# A helical minibinder against the DjlA N-terminal domain

Let's begin with a phenylalanine at the very start of the target chain, just ahead of a leucine-rich helix. It belongs to a co-chaperone DjlA N-terminal domain-containing protein from Betaproteobacteria, and our starting binder, 89 residues long, lays the end of its third helix against it.

Here is the target: MFQALKELLESIAPLHPTPSPAERARALQLAAAVLLVEVVRTKATLGEAERGVMESALRQQFALSDEELQALLDQATTTSRTAYDYQHFTSQLNEHFTQAEKIRLVEAMWQVAYADALPDENEMHTISKVAGLLHVTHGEYIGAKMRAKETSPH

And here is the starting binder: SEARYRRYQRMVEEVIREQEEQIARMEAAGVGSEAEVERLEAHRDALMAGQYARDLMNAADSPHERRRVITRVYYLLRYQLERLERLAQ

This is the structural model for those sequences.
């Protein structure tokens, strides 16, 4: 039963129009990009190896020009520095990503973590938390981690 | 307004209680099928989203921040309702 949820949203709804398809597409792109950037958020700077992995993953998922991709990653980096709201971003992905797309995103997060060193505890915790919020099963999570490790330059 | 914001806070608390009660009923009845498991997980997600919405609203201290938080809460919880309605069919 979800009557209280309906009543709350009806109370707020006049202030918040439904996003257009284009707005939704950009929101999904940003959500994916922010989650990739969040893996390495505790590092002082985004390394070129990590950025290259993020670019490859986003290009595989979305049809983006080089200019759109650069703008997206710049926006994701800025958004990551001012937000720590995993639930907001994972909710958008849960609505529109297939299970296979979610698994590929978790694998991409591991690829970022492996890009220039072995993952540290903060990176592993971030990936685990995001995977849980995306409803990636334990087996899927482990498979994604192992595939990313196998393709790691290290 | 402040009164409206506190009203929304109370309504979020009602959402949390509603989801807790629904989860308890489903767990007591037992879930076996993939469809039943997915519905239970959707209620758990809605509970977590409600708890997160409560925390965001409690942390916001200015009218400007509160307007931003209300927007975030709306889209977060709208997704949860749409999912629950779809899975209930």
């Amino acid at each position: 039963m979800f009557q209280a949820l309906k009543e709350l949203l009806e109370s707020i709804a006049p202030l918040h129009p439904t996003p257009s398809p284009a707005e939704r597409a950009r929101a999904l792109q940003l959500a994916a990009a922010v989650l990739l950037v969040e893996v390495v958020r505790t590092k002082a700077t985004l390394g070129e190896a990590e950025r290259g992995v993020m670019e490859s993953a986003l290009r595989q998922q979305f049809a983006l020009s080089d200019e759109e991709l650069q703008a997206l990653l710049d926006q994701a980096t800025t958004t990551s520095r001012t937000a720590y709201d995993y639930q907001h971003f994972t909710s958008q992905l849960n609505e529109h990503f297939t299970q296979a797309e979610k698994i590929r995103l978790v694998e991409a997060m591991w690829q970022v973590a492996y890009a220039d060193a072995l993952p540290d505890e903060n990176e592993m915790h971030t990936i685990s938390k995001v995977a849980g919020l995306l409803h990636v099963t334990h087996g899927e999570y482990i498979g994604a981690k192992m595939r990313a490790k196998e393709t790691s330059p290290h | 307004s402040e009164a409206r914001y506190r009203r929304y806070q109370r309504m979020v608390e009602e959402v949390i209680r509603e989801q807790e009660e629904q989860i308890a009923r489903m767990e007591a009845a037992g879930v076996g099928s993939e469809a039943e498991v997915e519905r239970l997980e959707a209620h758990r997600d809605a509970l977590m989203a409600g708890q997160y919405a409560r925390d965001l609203m409690n942390a916001a201290d200015s009218p400007h921040e509160r307007r931003r938080v209300i927007t975030r809460v709306y889209y977060l919880l709208r997704y949860q309702l749409e999912r629950l309605e779809r899975l209930a069919q």

All the structures and binding effects we discuss come from prediction, not from experiments. Each mutant edits the binder and is compared with the best design so far, which we call the template.

## Around the target's N-terminus and facing helices

We start with L81V, in helix 3, which is predicted to be harmless. The leucine nestles among the target's F2, L5, K6 and L9. Valine is also hydrophobic, though shorter, but its placement is too uncertain to tell which contacts survive. The template keeps leucine.

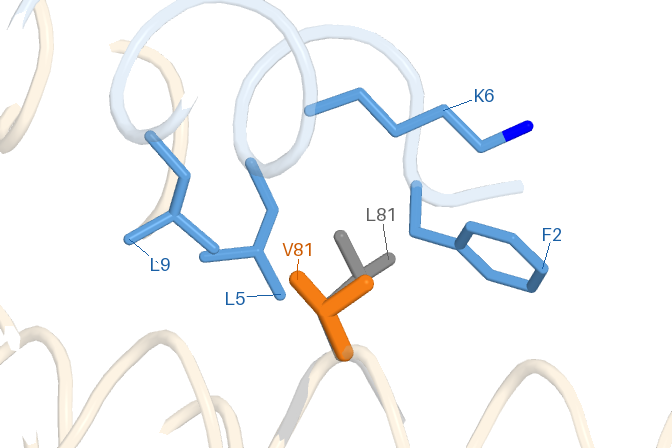
L81V on the earlier pose beside target F2, L5, K6 and L9, with the old side chain gray, the new one orange and target residues blue. The close-ups each come from a single predicted structure, whose polar contacts are dashed; the text follows the consensus of the predictions, so the two can differ.

With Q22V+Y75R, predicted affinity rises. In helix 1, valine rests against target M1, which glutamine only grazed. In helix 3, position 75 leaves target H16, P17 and P19 to reach Q92 and form a salt bridge with E95. A greasy partner for methionine and a positive one for glutamate both make sense, but we cannot divide the credit. Both enter the template.

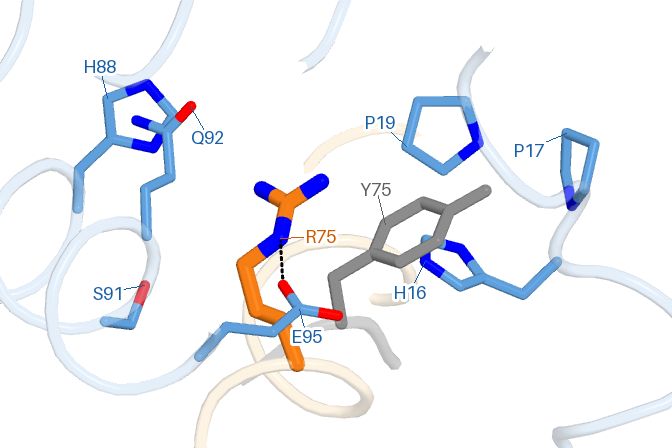
Y75R with target H16, P17, P19, H88, S91, Q92 and E95.

L84F+E85K is predicted to be harmful. Both original residues lie against target F2, near the end of helix 3. A bulkier ring or the reversed charge, near target K6, might be responsible, but the mutant's pose is unreliable. We keep neither.

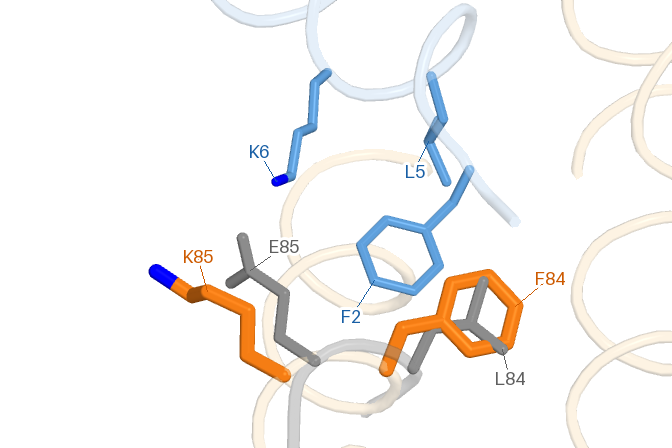
L84F+E85K on the earlier pose, near target F2, L5 and K6.

H43R, in helix 2, brings a large predicted loss. Histidine only brushes target M1 and F2. A long, charged side chain may suit that oily corner poorly, though there is no dependable pose to check. Histidine stays.

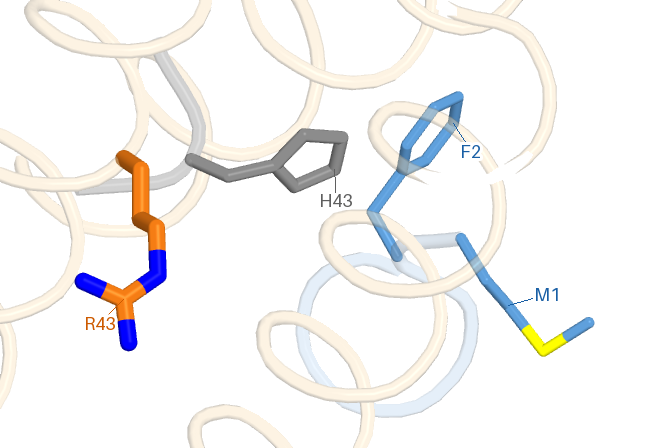
H43R on the earlier pose, beside target M1 and F2.

## The polar patch around target Q87

For R72T, in helix 3, the modelled interaction gets stronger. Arginine forms a salt bridge with target D85 and a hydrogen bond with H88, whereas threonine hardly reaches H88 and S91. So the contacts don't explain the gain, and a salt bridge can evidently be dispensable. Threonine joins the template.

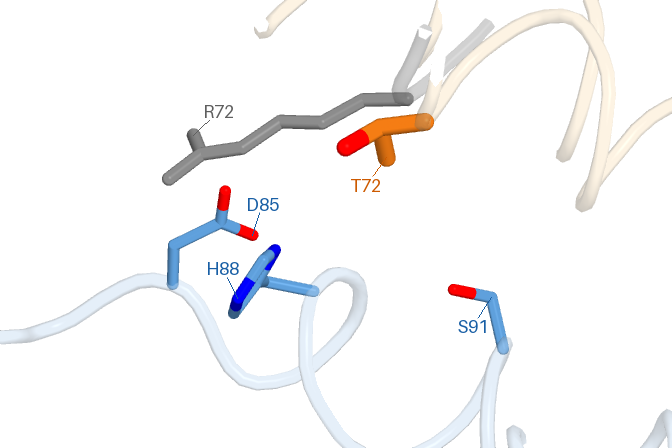
R72T with target D85, H88 and S91.

Y52E+T71M is predicted to be helpful. In helix 2, glutamate gives up tyrosine's hydrogen bond to target D85 but stays against Q87. In helix 3, methionine keeps threonine's contact with target H16 and adds L15, a natural hydrophobic partner. Binder T72 now meets target Q87, while binder D45 loses H135. Either edit could drive the gain, and both carry forward.

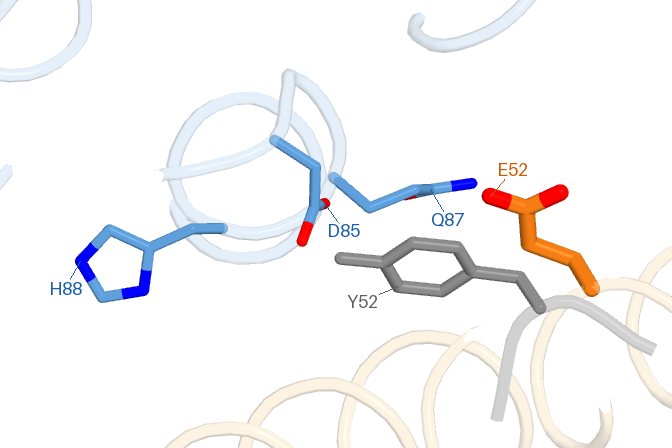
Y52E with target D85, Q87 and H88.

With T72S+L77Y, predicted affinity falls sharply. In the template, these helix 3 residues touch target Q87 and L5, respectively. The mutant cannot be placed reliably, and this pair alone doesn't tell us which edit is responsible. Neither is retained.

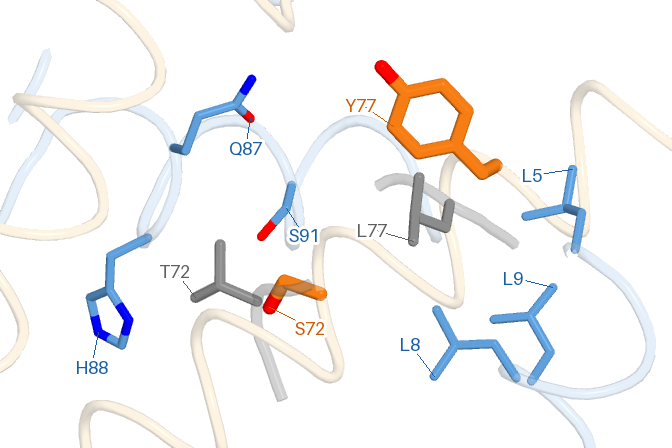
T72S+L77Y on the earlier pose, with target L5, L8, L9, Q87, H88 and S91.

Now take T72S alone: the modelled interaction gets much weaker. Serine loses target Q87 and only skims H88 and S91, while binder M71 loses target L15. Threonine's extra methyl group may provide a compact fit that neither serine nor the long arginine offers. This edit suffices for a large loss, leaving the effect of L77Y unknown. We keep threonine.

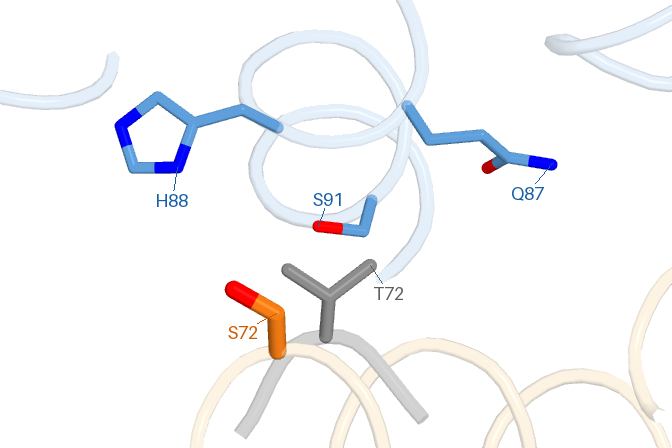
T72S with target Q87, H88 and S91.

One helical turn along, L76S is predicted to be very harmful. Leucine lightly touches target Q87 and S91, while serine makes no lasting contact. Next door, binder R75 gains a hydrogen bond to target S91 but loses its salt bridge with E95. Perhaps nonpolar bulk here supports the neighbouring contacts. Serine is dropped.

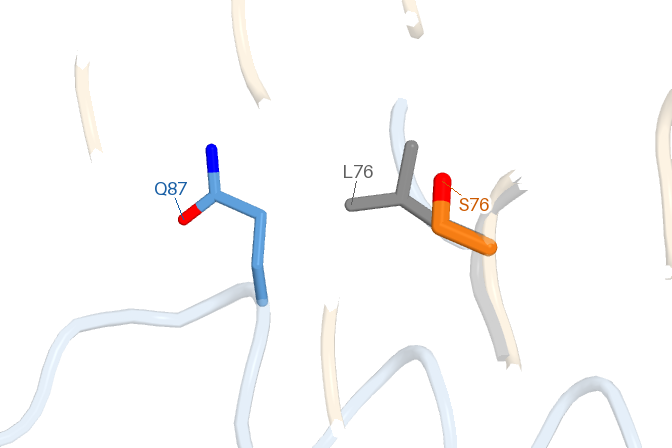
L76S beside target Q87.

L76M gives a predicted gain. Where leucine only approaches target Q87, methionine settles against it. Taken with the serine result, this suggests that the position benefits from a nonpolar side chain with reach, even opposite a polar residue. Methionine goes into the template.

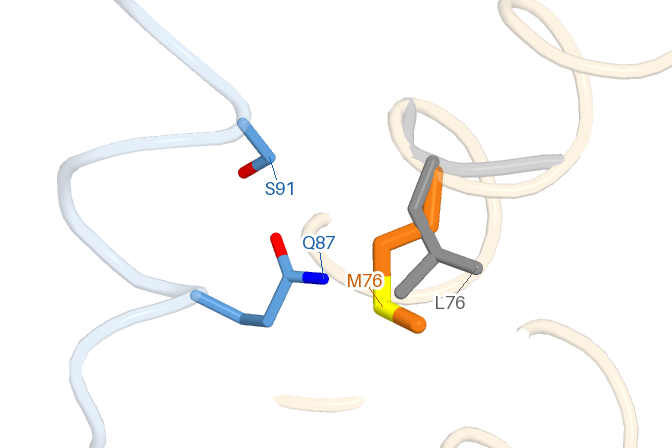
L76M with target Q87 and S91.

## Along the target's first helix and back into the binder

For M11Y, in helix 1, predicted affinity is much lower. Methionine lies across target E7, L8 and S11, but tyrosine just grazes A4. The binder shifts, its R7 losing a hydrogen bond to target S11 and its V15 losing L8. A rigid ring probably cannot follow the surface as a flexible chain does. Methionine remains.

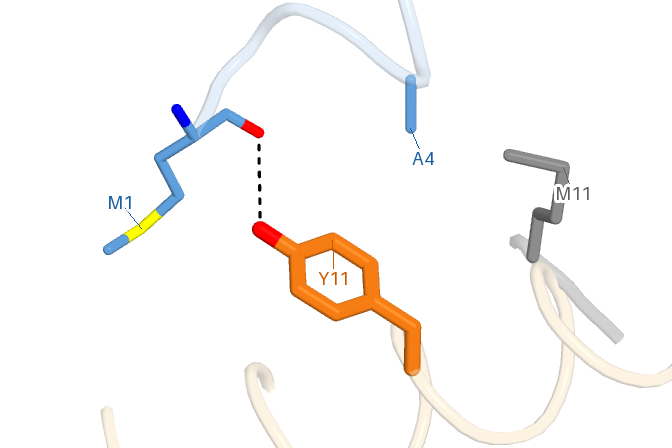
M11Y with target M1 and A4, the old binder laid onto the new pose.

With V37A, in helix 2, the modelled interaction gets weaker. Neither side chain makes sustained contact with the target, so the interface offers no explanation. An effect on the binder's own packing is possible. We stay with valine.

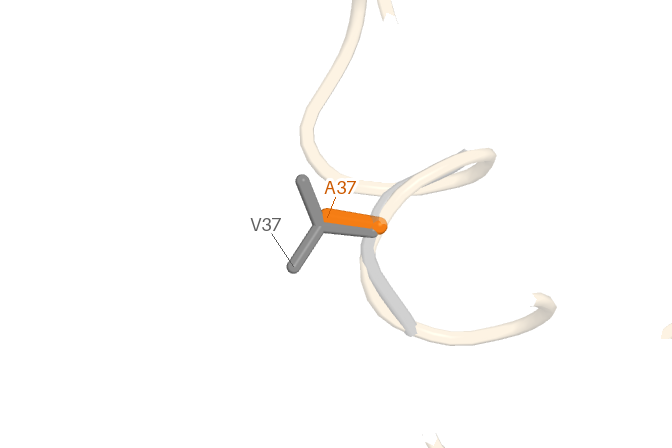
V37A, with no target residue close enough to draw.

V15Y produces a large predicted loss. Valine, in helix 1, fits among target A4, L5 and L8, and tyrosine keeps only L5. Nearby, binder M11 loses target S11, and binder E18 loses M1 and Q3. The ring seems too large for this spot, and a new salt bridge from binder E85 to target K6 does not compensate. The template is unchanged.

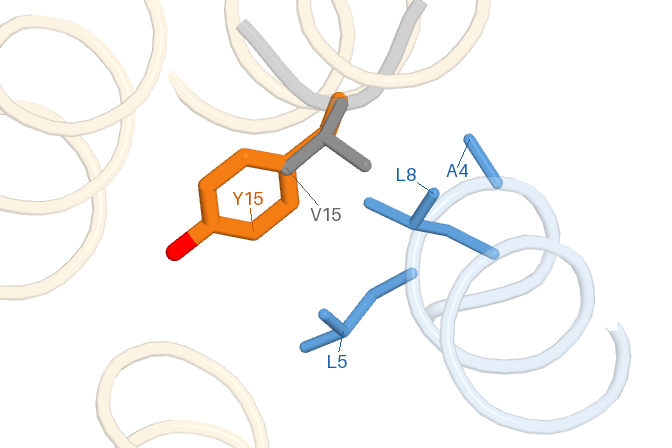
V15Y with target A4, L5 and L8.

Back in helix 2, H43L makes predicted affinity fall steeply. Histidine now rests on target M1, a contact leucine fails to hold. The binder moves, and its R7 and Y8 lose their hydrogen bonds to target S11. Since arginine also fares badly, histidine's particular shape or polarity may matter more than simple hydrophobicity. It stays.

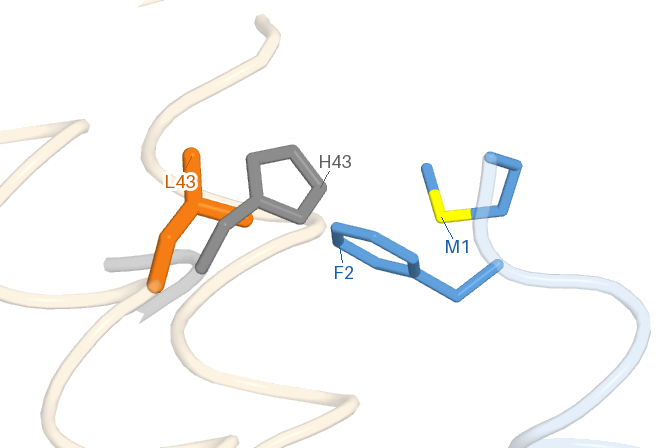
H43L with target M1 and F2.

I70T, in helix 3, is predicted to be helpful. Both side chains are branched near the backbone, and both touch target I12. The new contacts lie elsewhere: binder R4 meets target L15, binder Y8 meets L8, and binder R68 hydrogen-bonds to H88. The smaller residue may let the helices settle differently. We adopt threonine.

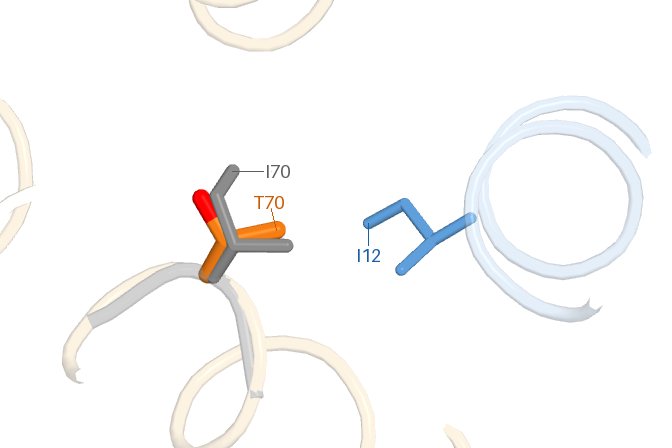
I70T beside target I12.

With V15F, the modelled interaction gets far weaker. Like tyrosine, phenylalanine keeps target L5 but gives up A4 and L8, and again binder M11 loses target S11 and binder E18 loses M1. This ring has no hydroxyl, so bulk is the likely problem in both cases. Valine remains.

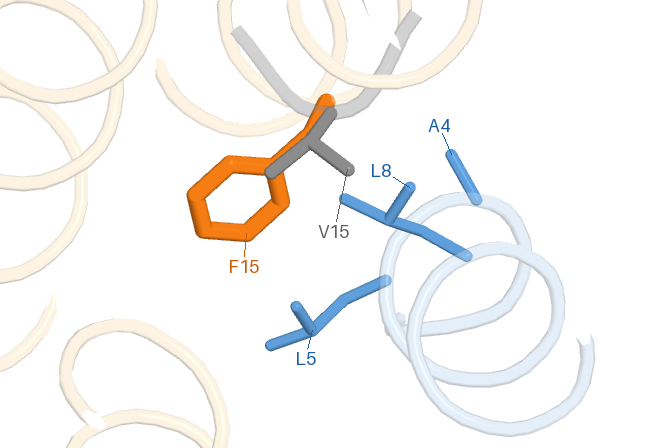
V15F with target A4, L5 and L8.

## The whole interface

The best design carries Q22V+Y52E+I70T+T71M+R72T+Y75R+L76M. Its predicted affinity is much higher than the starting binder's, and its interface is modelled with confidence.

Here is its sequence: SEARYRRYQRMVEEVIREQEEVIARMEAAGVGSEAEVERLEAHRDALMAGQEARDLMNAADSPHERRRVTMTVYRMLRYQLERLERLAQ

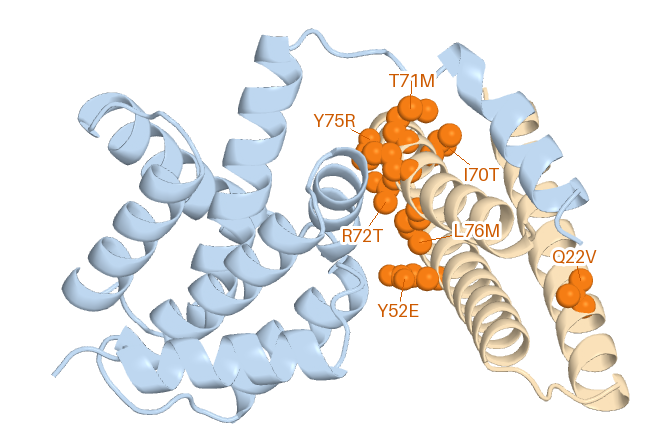
The final complex, target pale blue and binder pale orange, with side chains that differ from the start as orange spheres.

So what does this target want? Along its hydrophobic stretch from M1 to L15, the predictions favor close, mostly nonpolar contact: on the binder, flexible methionine at 11, compact valine at 15, histidine at 43 and threonine at 70. Binder Y8, E18, Y74 and L81 also contact this end of the target broadly, though of these only L81 is tested, and valine there is tentatively neutral.

Opposite target Q87, the predictions favor threonine at binder position 72 and methionine at 76. Valine at 22 with arginine at 75, reaching target M1 and E95, is favored as a pair, as is glutamate at 52 with methionine at 71, reaching target Q87 and L15.

They argue against tyrosine at binder position 11, aromatic rings at 15, serine at 72 or 76, arginine or leucine at 43, alanine at 37, and L84F+E85K together. Above all, the predictions favor side chains whose size lets their neighbours keep their own contacts.